# Fitting an antibody to the flagellar protein FlbD

We begin with an antibody Fv, a paired heavy-chain and light-chain variable domain, set against the strands and loops of the flagellar protein FlbD from the PVC group of bacteria. All the structures and binding outcomes you will meet are computed, not measured.

The target: MIKVTDLHGVEYSLNAEQIEKVEQNPDTQIMLLNGHRYYVRESIDDIMARVIQYRAACNAARFVSAVEEQKE

The starting design: VH: EVQLVESGGGLVQPGGSLKLSCAASGFTFSPYHIHWVRQASGKGLEWVGRIKNKHNNYATAYAASMRGRLTISRDDSKNTAFLQMNSLKSDDTAMYYCVIRMHTTDIQWGQGTLVTVSS VL: DIVMTQSPLSLSVTPGEPASISCRSSQSLDLNDHYSALEWYLQKPGQSPQPLIYLASYLASGVPDRFSGSGSGTDFTLKIIRVEAEDAGTYYCMQSKDDVYTFGQGTRLEIK

Folding the sequences together gives this model.
């Protein structure tokens, strides 16, 4: 999940795993795999950074769990 | 102040050609797509076509009724868009507007330039 | 191509009375569960069209709150609670899906 801000300044979360495309045209539009489209105030670069941070956090959690399981 | 000023309209004979211009001032228009909309006297609004920005490879689209007779182009260094019209017919007589969507909730219209196609 | 159909094409309203204009599209204009790519414009004689409503229901800046928009899918409505003399003109709905614009035929609003 990543936080985004709608056109009225209200924050909400989107499932980063479901993002198909992000365009800036000229407002940033996020298209989900189900075809729904959302306009957000964040730039395309901000959205990309948040997706990267989300995936990095997910991968770090799996790595820590795998290391702990090997300890005996 | 944000302004869009169309020019290049006038009287032309059927079968003739005209090139319209849309000059933007008060902002840099290069990030935006440029639309053309026309309106015949006493009639409704009709979308003619648009050209996307450089990031979208200047992709064009045209109304089906106009396809093959129009070319939309732009020169971002001059903040200007163009509408080349060929093989003009009397039913192309209209006021031609350029239109820029600056945000989802902010659209700018020019004042229009009149094209009259008459013998 | 998406076809936009307005009704009525002409309306004559006494000042202070409500007005309602319908717009129908040949395809769904929904972007998500919350808003649609549908706009409303007012064109007064000799003027460029001016925006009234964005995304089916978002009031444009400077527009009085006696105007409201509603609808989803293929059916949309513009309402004026109490019509004033300055509201006279021609109203257009427009779809803006996929960076292509299509207008309804227009509805002329006259004040009695």

Residues are numbered sequentially along each chain, without an antibody numbering scheme. Heavy-chain Y32, H33 and H103 meet the target's loop from N25 to D27, and heavy-chain T104 reaches from there to target L7 and Y39. Light-chain CDR-L1 runs along the target strand from H36 to Y39, making hydrogen bonds to its backbone. Light-chain Y58 rests on target H8, while light-chain D98 forms a salt bridge with target R37.

At each step we mutate the best design so far, the template, and compare the result with it.

## 1. Light-chain N32->A

This CDR-L1 asparagine lies against target H36 and Y38 and hydrogen-bonds to the backbone of target R37. With alanine, predicted affinity falls. No reliable pose emerges, so we cannot read off new contacts. A methyl group cannot make that hydrogen bond and offers less surface, which plausibly loosens the hold on the strand.

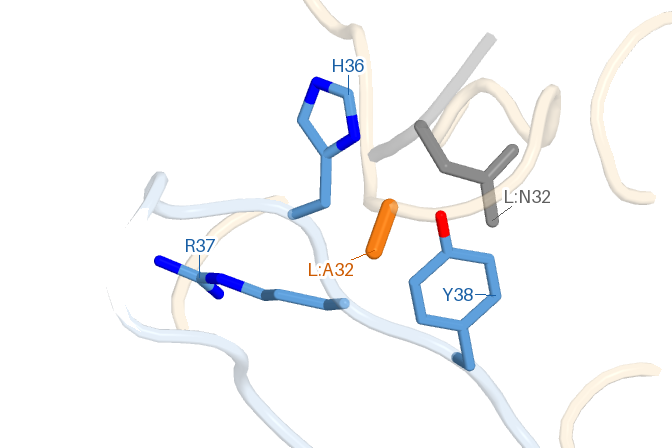
Light-chain N32->A laid onto the earlier design's pose near target H36, R37 and Y38, with the old side chain gray, the new one orange and target residues blue. Dashes in these pictures mark polar contacts in a single prediction; the text follows the consensus of the predictions, so the two can differ.

## 2. Light-chain L55->K

Over in CDR-L2, L55 just grazes target L7 and Y39. The lysine variant comes out behind in the prediction, and its placement is again uncertain. Those two neighbors present largely nonpolar surface, probably a poor home for a charge.

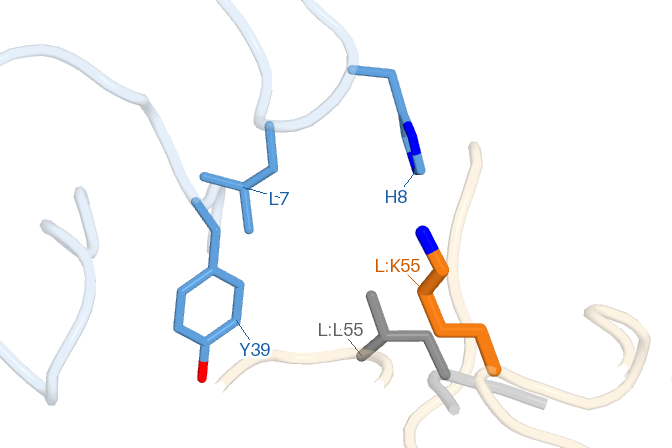
Light-chain L55->K beside target L7, H8 and Y39.

## 3. Heavy-chain T104->V

T104, in CDR-H3, presses on target L7 and Y39 and hydrogen-bonds to target D27 through both backbone and side chain. Predicted affinity rises with valine, and this becomes our template.

Valine has threonine's shape, with a methyl in place of the hydroxyl. It keeps the backbone bond and nestles against all three target residues. Elsewhere, light-chain Y58 gains contact with target L7, and light-chain D99 loses its bond to target N25. Nonpolar packing seems worth more here than the hydroxyl's hydrogen bond.

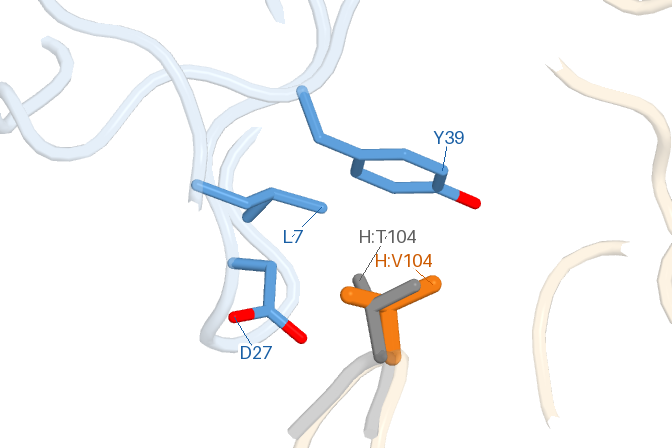
Heavy-chain T104->V among target L7, D27 and Y39.

## 4. Light-chain Y58->S

The ring of this CDR-L2 tyrosine now covers target L7 and H8. Shrink it to serine, and predicted affinity drops. Serine scarcely reaches target H8, and light-chain Y35 loses both its packing and its hydrogen bond with target Y39. The large ring may therefore steady neighboring contacts as well as making its own.

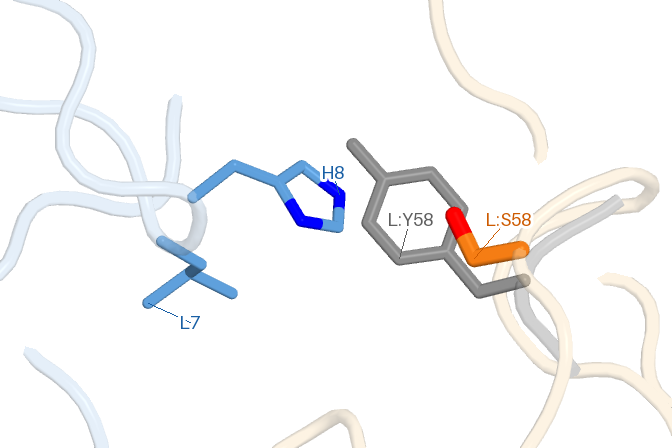
Light-chain Y58->S next to target L7 and H8.

## 5. Heavy-chain N53->L + light-chain N32->Q

In the template, heavy-chain N53 of CDR-H2 hydrogen-bonds to target N25, and light-chain N32 holds the strand from target H36 to Y38. The pair comes out far behind in the prediction, with no dependable pose. Leucine cannot make the first bond, and glutamine may carry its amide too far out for the second. We cannot divide the blame.

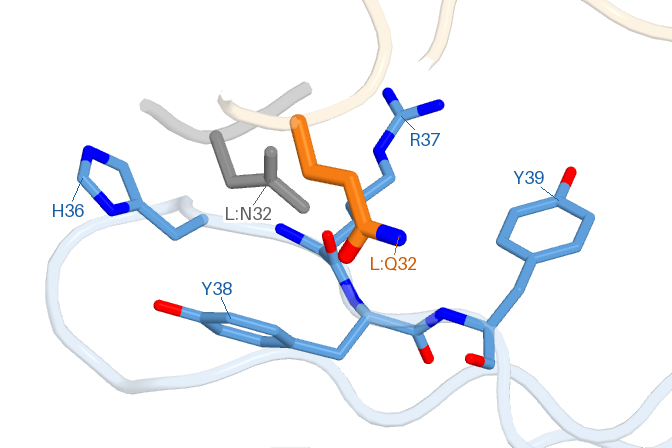
Light-chain N32->Q alongside target H36, R37, Y38 and Y39.

## 6. Light-chain D33->L

D33 of CDR-L1 only brushes target H36. On changing it to leucine, predicted affinity falls. Yet leucine does settle against that histidine, so the contacts alone do not explain the loss. Perhaps this spot prefers a polar or acidic group.

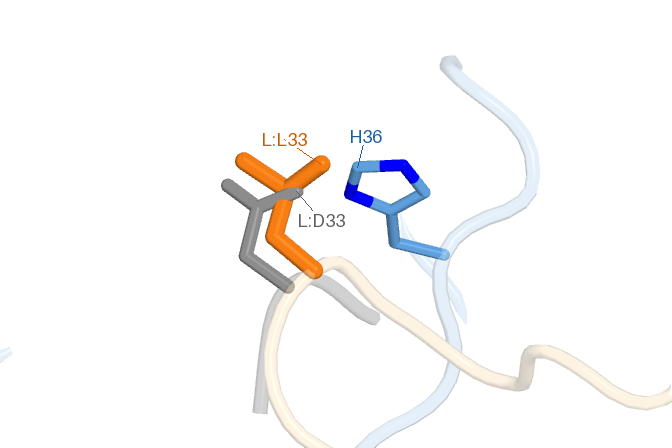
Light-chain D33->L beside target H36.

## 7. Heavy-chain H33->F

Now to CDR-H1, where H33 leans on target N25; the hydrogen bond it made there at the start is absent in the current template. Phenylalanine comes out ahead in the prediction, and we carry it forward. The contact partner stays the same. A slightly larger, less polar ring may simply cover the loop better and shed water more easily.

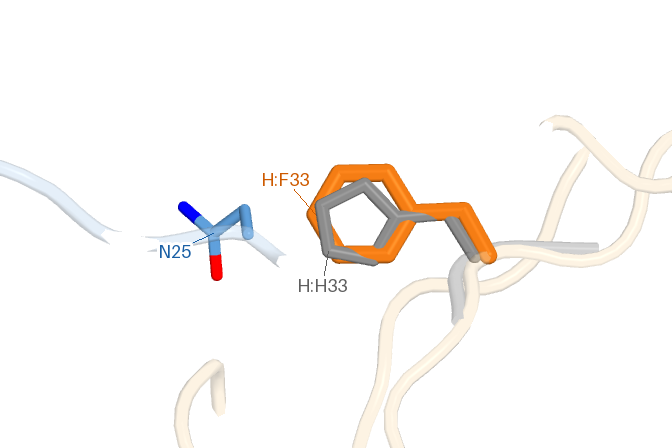
Heavy-chain H33->F against target N25.

## 8. Heavy-chain M102->Q + light-chain K97->F

Heavy-chain M102, in CDR-H3, skims target P26, while light-chain K97, in CDR-L3, has no steady partner on the target. Predicted affinity rises, and both mutations join the template.

The pose shifts. Light-chain F97 lies against target R37 and hydrogen-bonds to it through its backbone, while heavy-chain Q102 only grazes target P26 and D27. Heavy-chain F33 moves from target N25 onto Q24 and P26, and heavy-chain K52 bonds to the backbone of target Q24. Heavy-chain Y32 and N56 let go of target P26 and N25, respectively. An aromatic ring is a sensible replacement for a positive charge near arginine, but either mutation could be driving the gain.

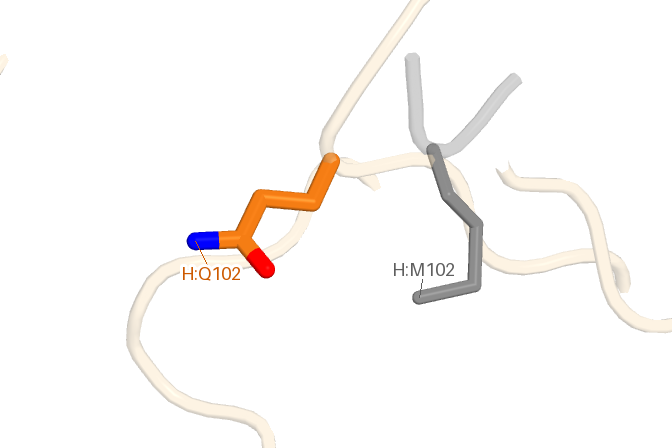
Heavy-chain M102->Q, with no target residue close enough to be drawn.

## 9. Heavy-chain R101->Q + light-chain A37->G

Heavy-chain R101 of CDR-H3 makes glancing contact with target P26, and light-chain A37 of CDR-L1 has no lasting target contact. The variant comes out ahead in the prediction, so we keep both mutations.

Heavy-chain Q101 sits against target P26, and heavy-chain F33 regains target N25. A shorter, neutral side chain may fit the proline better. Light-chain G37 still has no steady partner, but it could act through loop shape, so the credit stays with the pair.

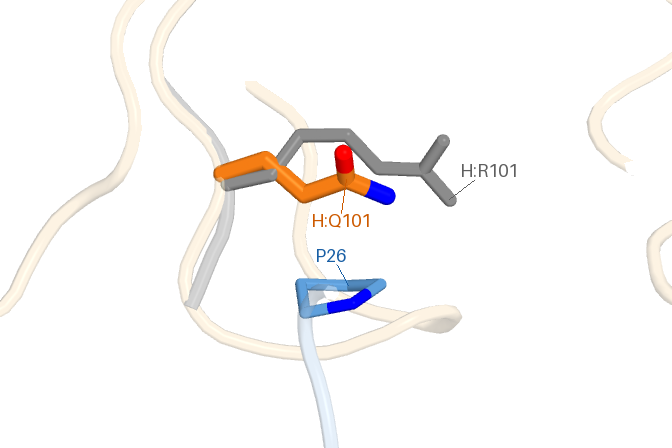
Heavy-chain R101->Q next to target P26.

## 10. Light-chain L31->F + light-chain Y35->F

L31 pairs backbone to backbone with target R37 and rests on target R37 and Y39. Y35 hydrogen-bonds to the backbone of target Y39. With two phenylalanines, predicted affinity declines. Light-chain F31 preserves the leucine's contacts, whereas F35 has no steady contact at all. The missing hydroxyl is the natural suspect, though extra bulk at position 31 could contribute.

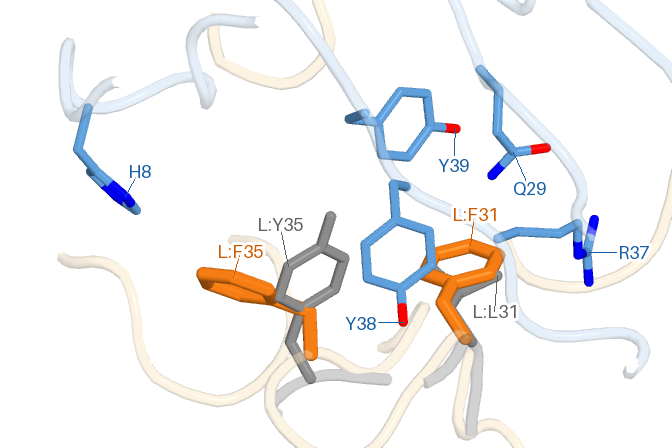
Light-chain L31->F + Y35->F near target H8, Q29, R37, Y38 and Y39.

## 11. Light-chain L31->S

Here L31 changes alone, so recall its two jobs: backbone pairing with target R37, and side-chain packing on target R37 and Y39. Serine comes out behind in the prediction. The pairing survives but the packing disappears, and a new contact between light-chain Y35 and target Y39 does not compensate. The leucine's nonpolar surface apparently matters in its own right.

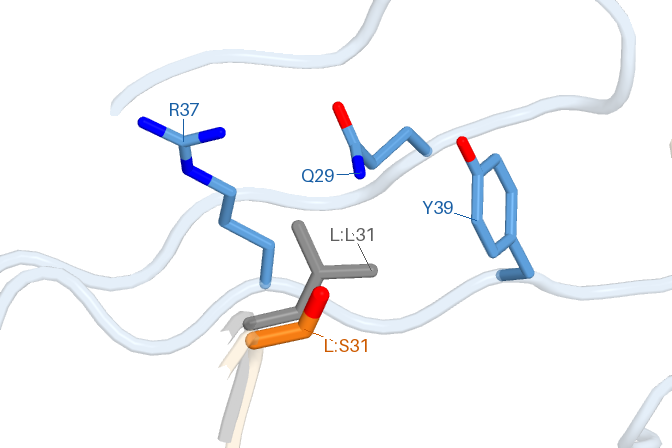
Light-chain L31->S by target Q29, R37 and Y39.

## 12. Heavy-chain H55->V

This CDR-H2 histidine lightly touches target Q24 and D45. Predicted affinity stays about level with valine, and the template is unchanged. Valine makes no steady contact, which suggests that those light touches contribute little.

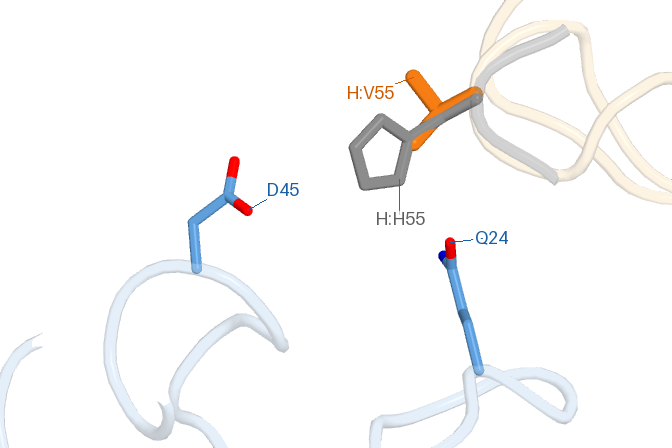
Heavy-chain H55->V near target Q24 and D45.

## 13. Heavy-chain Q102->L

Q102, too, makes only fleeting contact, with target P26 and D27. With leucine, predicted affinity falls sharply.

Leucine still grazes target P26, but look at its neighbors. Heavy-chain F33 loses target Q24 and P26, heavy-chain K52 loses its bond to target Q24, and heavy-chain Y32 returns to target P26. Light-chain Y35 also gains packing on target Y39. Much of the rearrangement from step 8 is undone, so glutamine probably supports that pose indirectly, in a way nonpolar leucine does not.

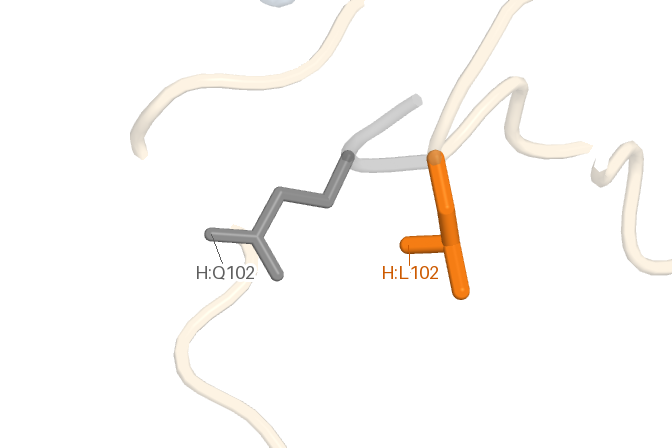
Heavy-chain Q102->L, with no target residue near enough to appear.

## 14. Light-chain Y35->R

We return to the tyrosine that hydrogen-bonds to the backbone of target Y39. Arginine comes out behind in the prediction. It loses that bond and merely brushes target D6. Arginine has hydrogen bond donors to spare, so the likely issue is placement: tyrosine's rigid ring holds a hydroxyl in just the spot required.

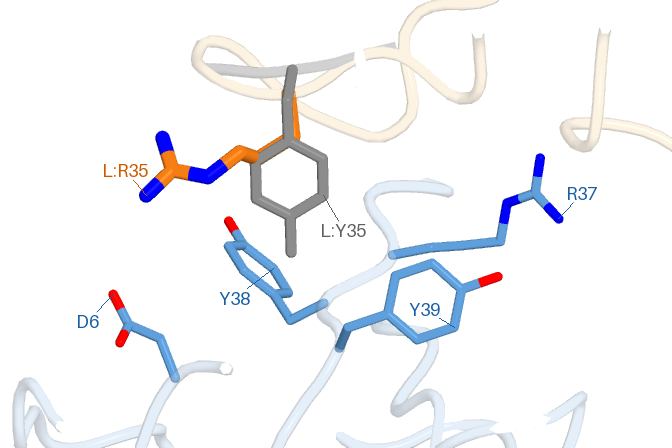
Light-chain Y35->R with target D6, R37, Y38 and Y39.

## 15. Heavy-chain F33->Q + light-chain Y58->Q

Heavy-chain F33 spans target Q24, N25 and P26, and light-chain Y58 lies on target H8. Predicted affinity falls a long way. Heavy-chain Q33 hardly reaches the loop. Light-chain Q58 keeps contact with target H8 and even adds a hydrogen bond, but light-chain Y35 loses its bond to target Y39, as in step 4. One new polar contact seems a poor trade for two rings, though we cannot separate their shares.

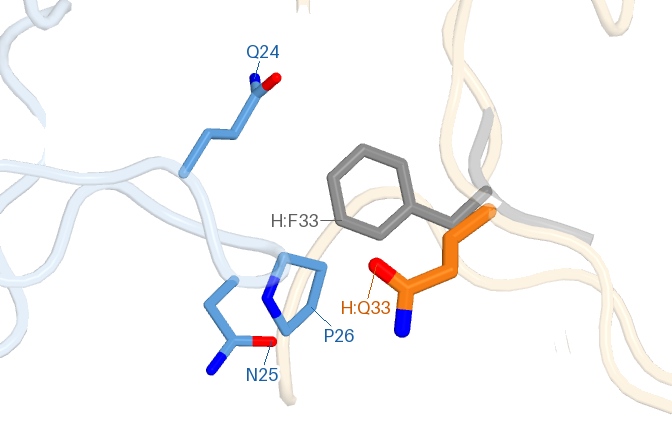
Heavy-chain F33->Q by target Q24, N25 and P26.

## 16. Heavy-chain F33->V + heavy-chain N56->L

F33 covers the stretch from target Q24 to P26, and N56, in CDR-H2, hydrogen-bonds to target Q24. This pair lands behind the template in the prediction. Neither new residue makes steady contact, and heavy-chain K52 loses its bond to target Q24 too. Valine is presumably too short and leucine lacks an amide; either could account for the loss.

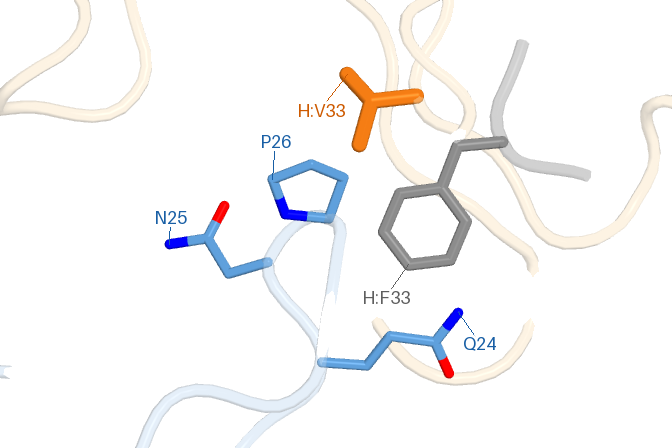
Heavy-chain F33->V near target Q24, N25 and P26.

## 17. Light-chain D33->E

Back to the aspartate that brushes target H36. Glutamate comes out roughly even in the prediction, so we retain the template. The longer side chain hydrogen-bonds to target H36 and Y38, but the costs of shedding water and fixing a flexible chain may cancel the benefit. Together with step 6, this suggests that an acid of either length suits the position better than leucine.

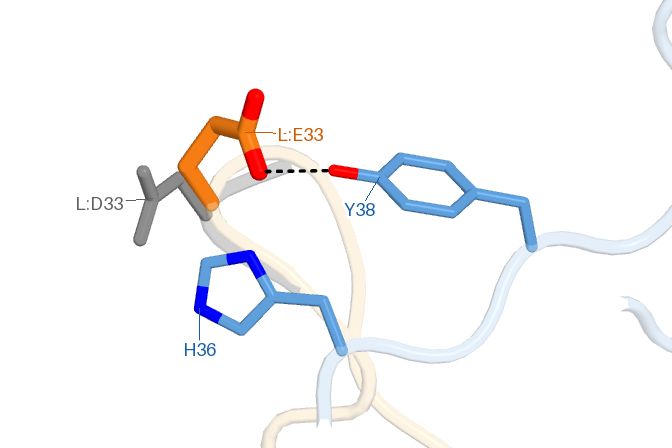
Light-chain D33->E beside target H36 and Y38.

## 18. Light-chain D33->L + light-chain L55->N

D33 lightly touches target H36, and L55 by now rests firmly on target Y39. Predicted affinity drops steeply. Light-chain L33 again lies against target H36, while N55 leaves target Y39 and only skims target L7. Light-chain Y35 also loses its hydrogen bond. D33->L alone cost less on an earlier template, which hints that a polar residue at position 55 adds to the damage, in keeping with step 2.

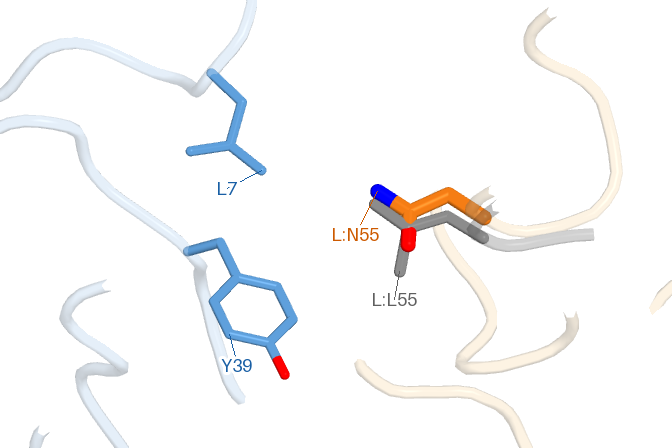
Light-chain L55->N near target L7 and Y39.

## The resulting design

The best design is the template from step 9. It carries heavy-chain H33->F + R101->Q + M102->Q + T104->V and light-chain A37->G + K97->F. It comes out far ahead of the start in the prediction, with a confidently modelled interface.

Its sequence: VH: EVQLVESGGGLVQPGGSLKLSCAASGFTFSPYFIHWVRQASGKGLEWVGRIKNKHNNYATAYAASMRGRLTISRDDSKNTAFLQMNSLKSDDTAMYYCVIQQHVTDIQWGQGTLVTVSS VL: DIVMTQSPLSLSVTPGEPASISCRSSQSLDLNDHYSGLEWYLQKPGQSPQPLIYLASYLASGVPDRFSGSGSGTDFTLKIIRVEAEDAGTYYCMQSFDDVYTFGQGTRLEIK

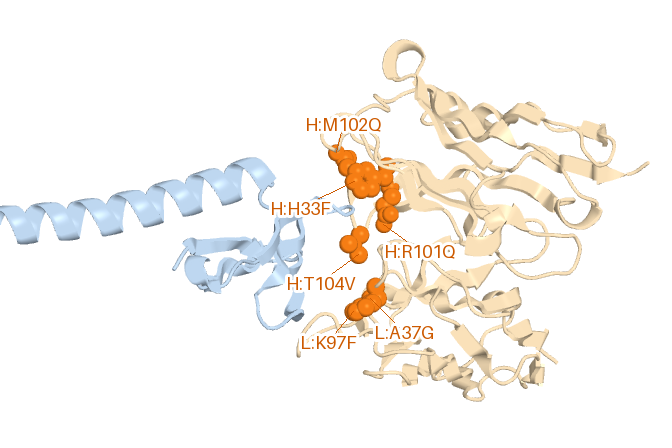
The whole final complex, with the target pale blue, the binder pale orange and side chains that differ from the start as orange spheres.

## What FlbD wants from a binder

Along the target strand from H36 to Y39, the predictions favor well-placed backbone hydrogen bonds backed by packing. That means light-chain leucine at 31, asparagine at 32 and tyrosine at 35. Light-chain F97 adds a ring against target R37, although it is never tested alone.

Around target L7, H8 and Y39, they favor nonpolar and aromatic surface: heavy-chain V104 and light-chain L55 and Y58.

From target Q24 to D27, they favor an aromatic ring at heavy-chain 33 and glutamine at heavy-chain 102, which seems to support the pose. In the model, heavy-chain Q101 rests on target P26, while heavy-chain K52 and N56 bond to target Q24 and heavy-chain H103 to target D27.

The predictions argue against shrinking the packing residues, putting charged or polar groups at light-chain 55, and using leucine at light-chain 33 or heavy-chain 102. An added contact is no guarantee of higher predicted affinity, and a side chain that hardly meets the target may still hold the arrangement together.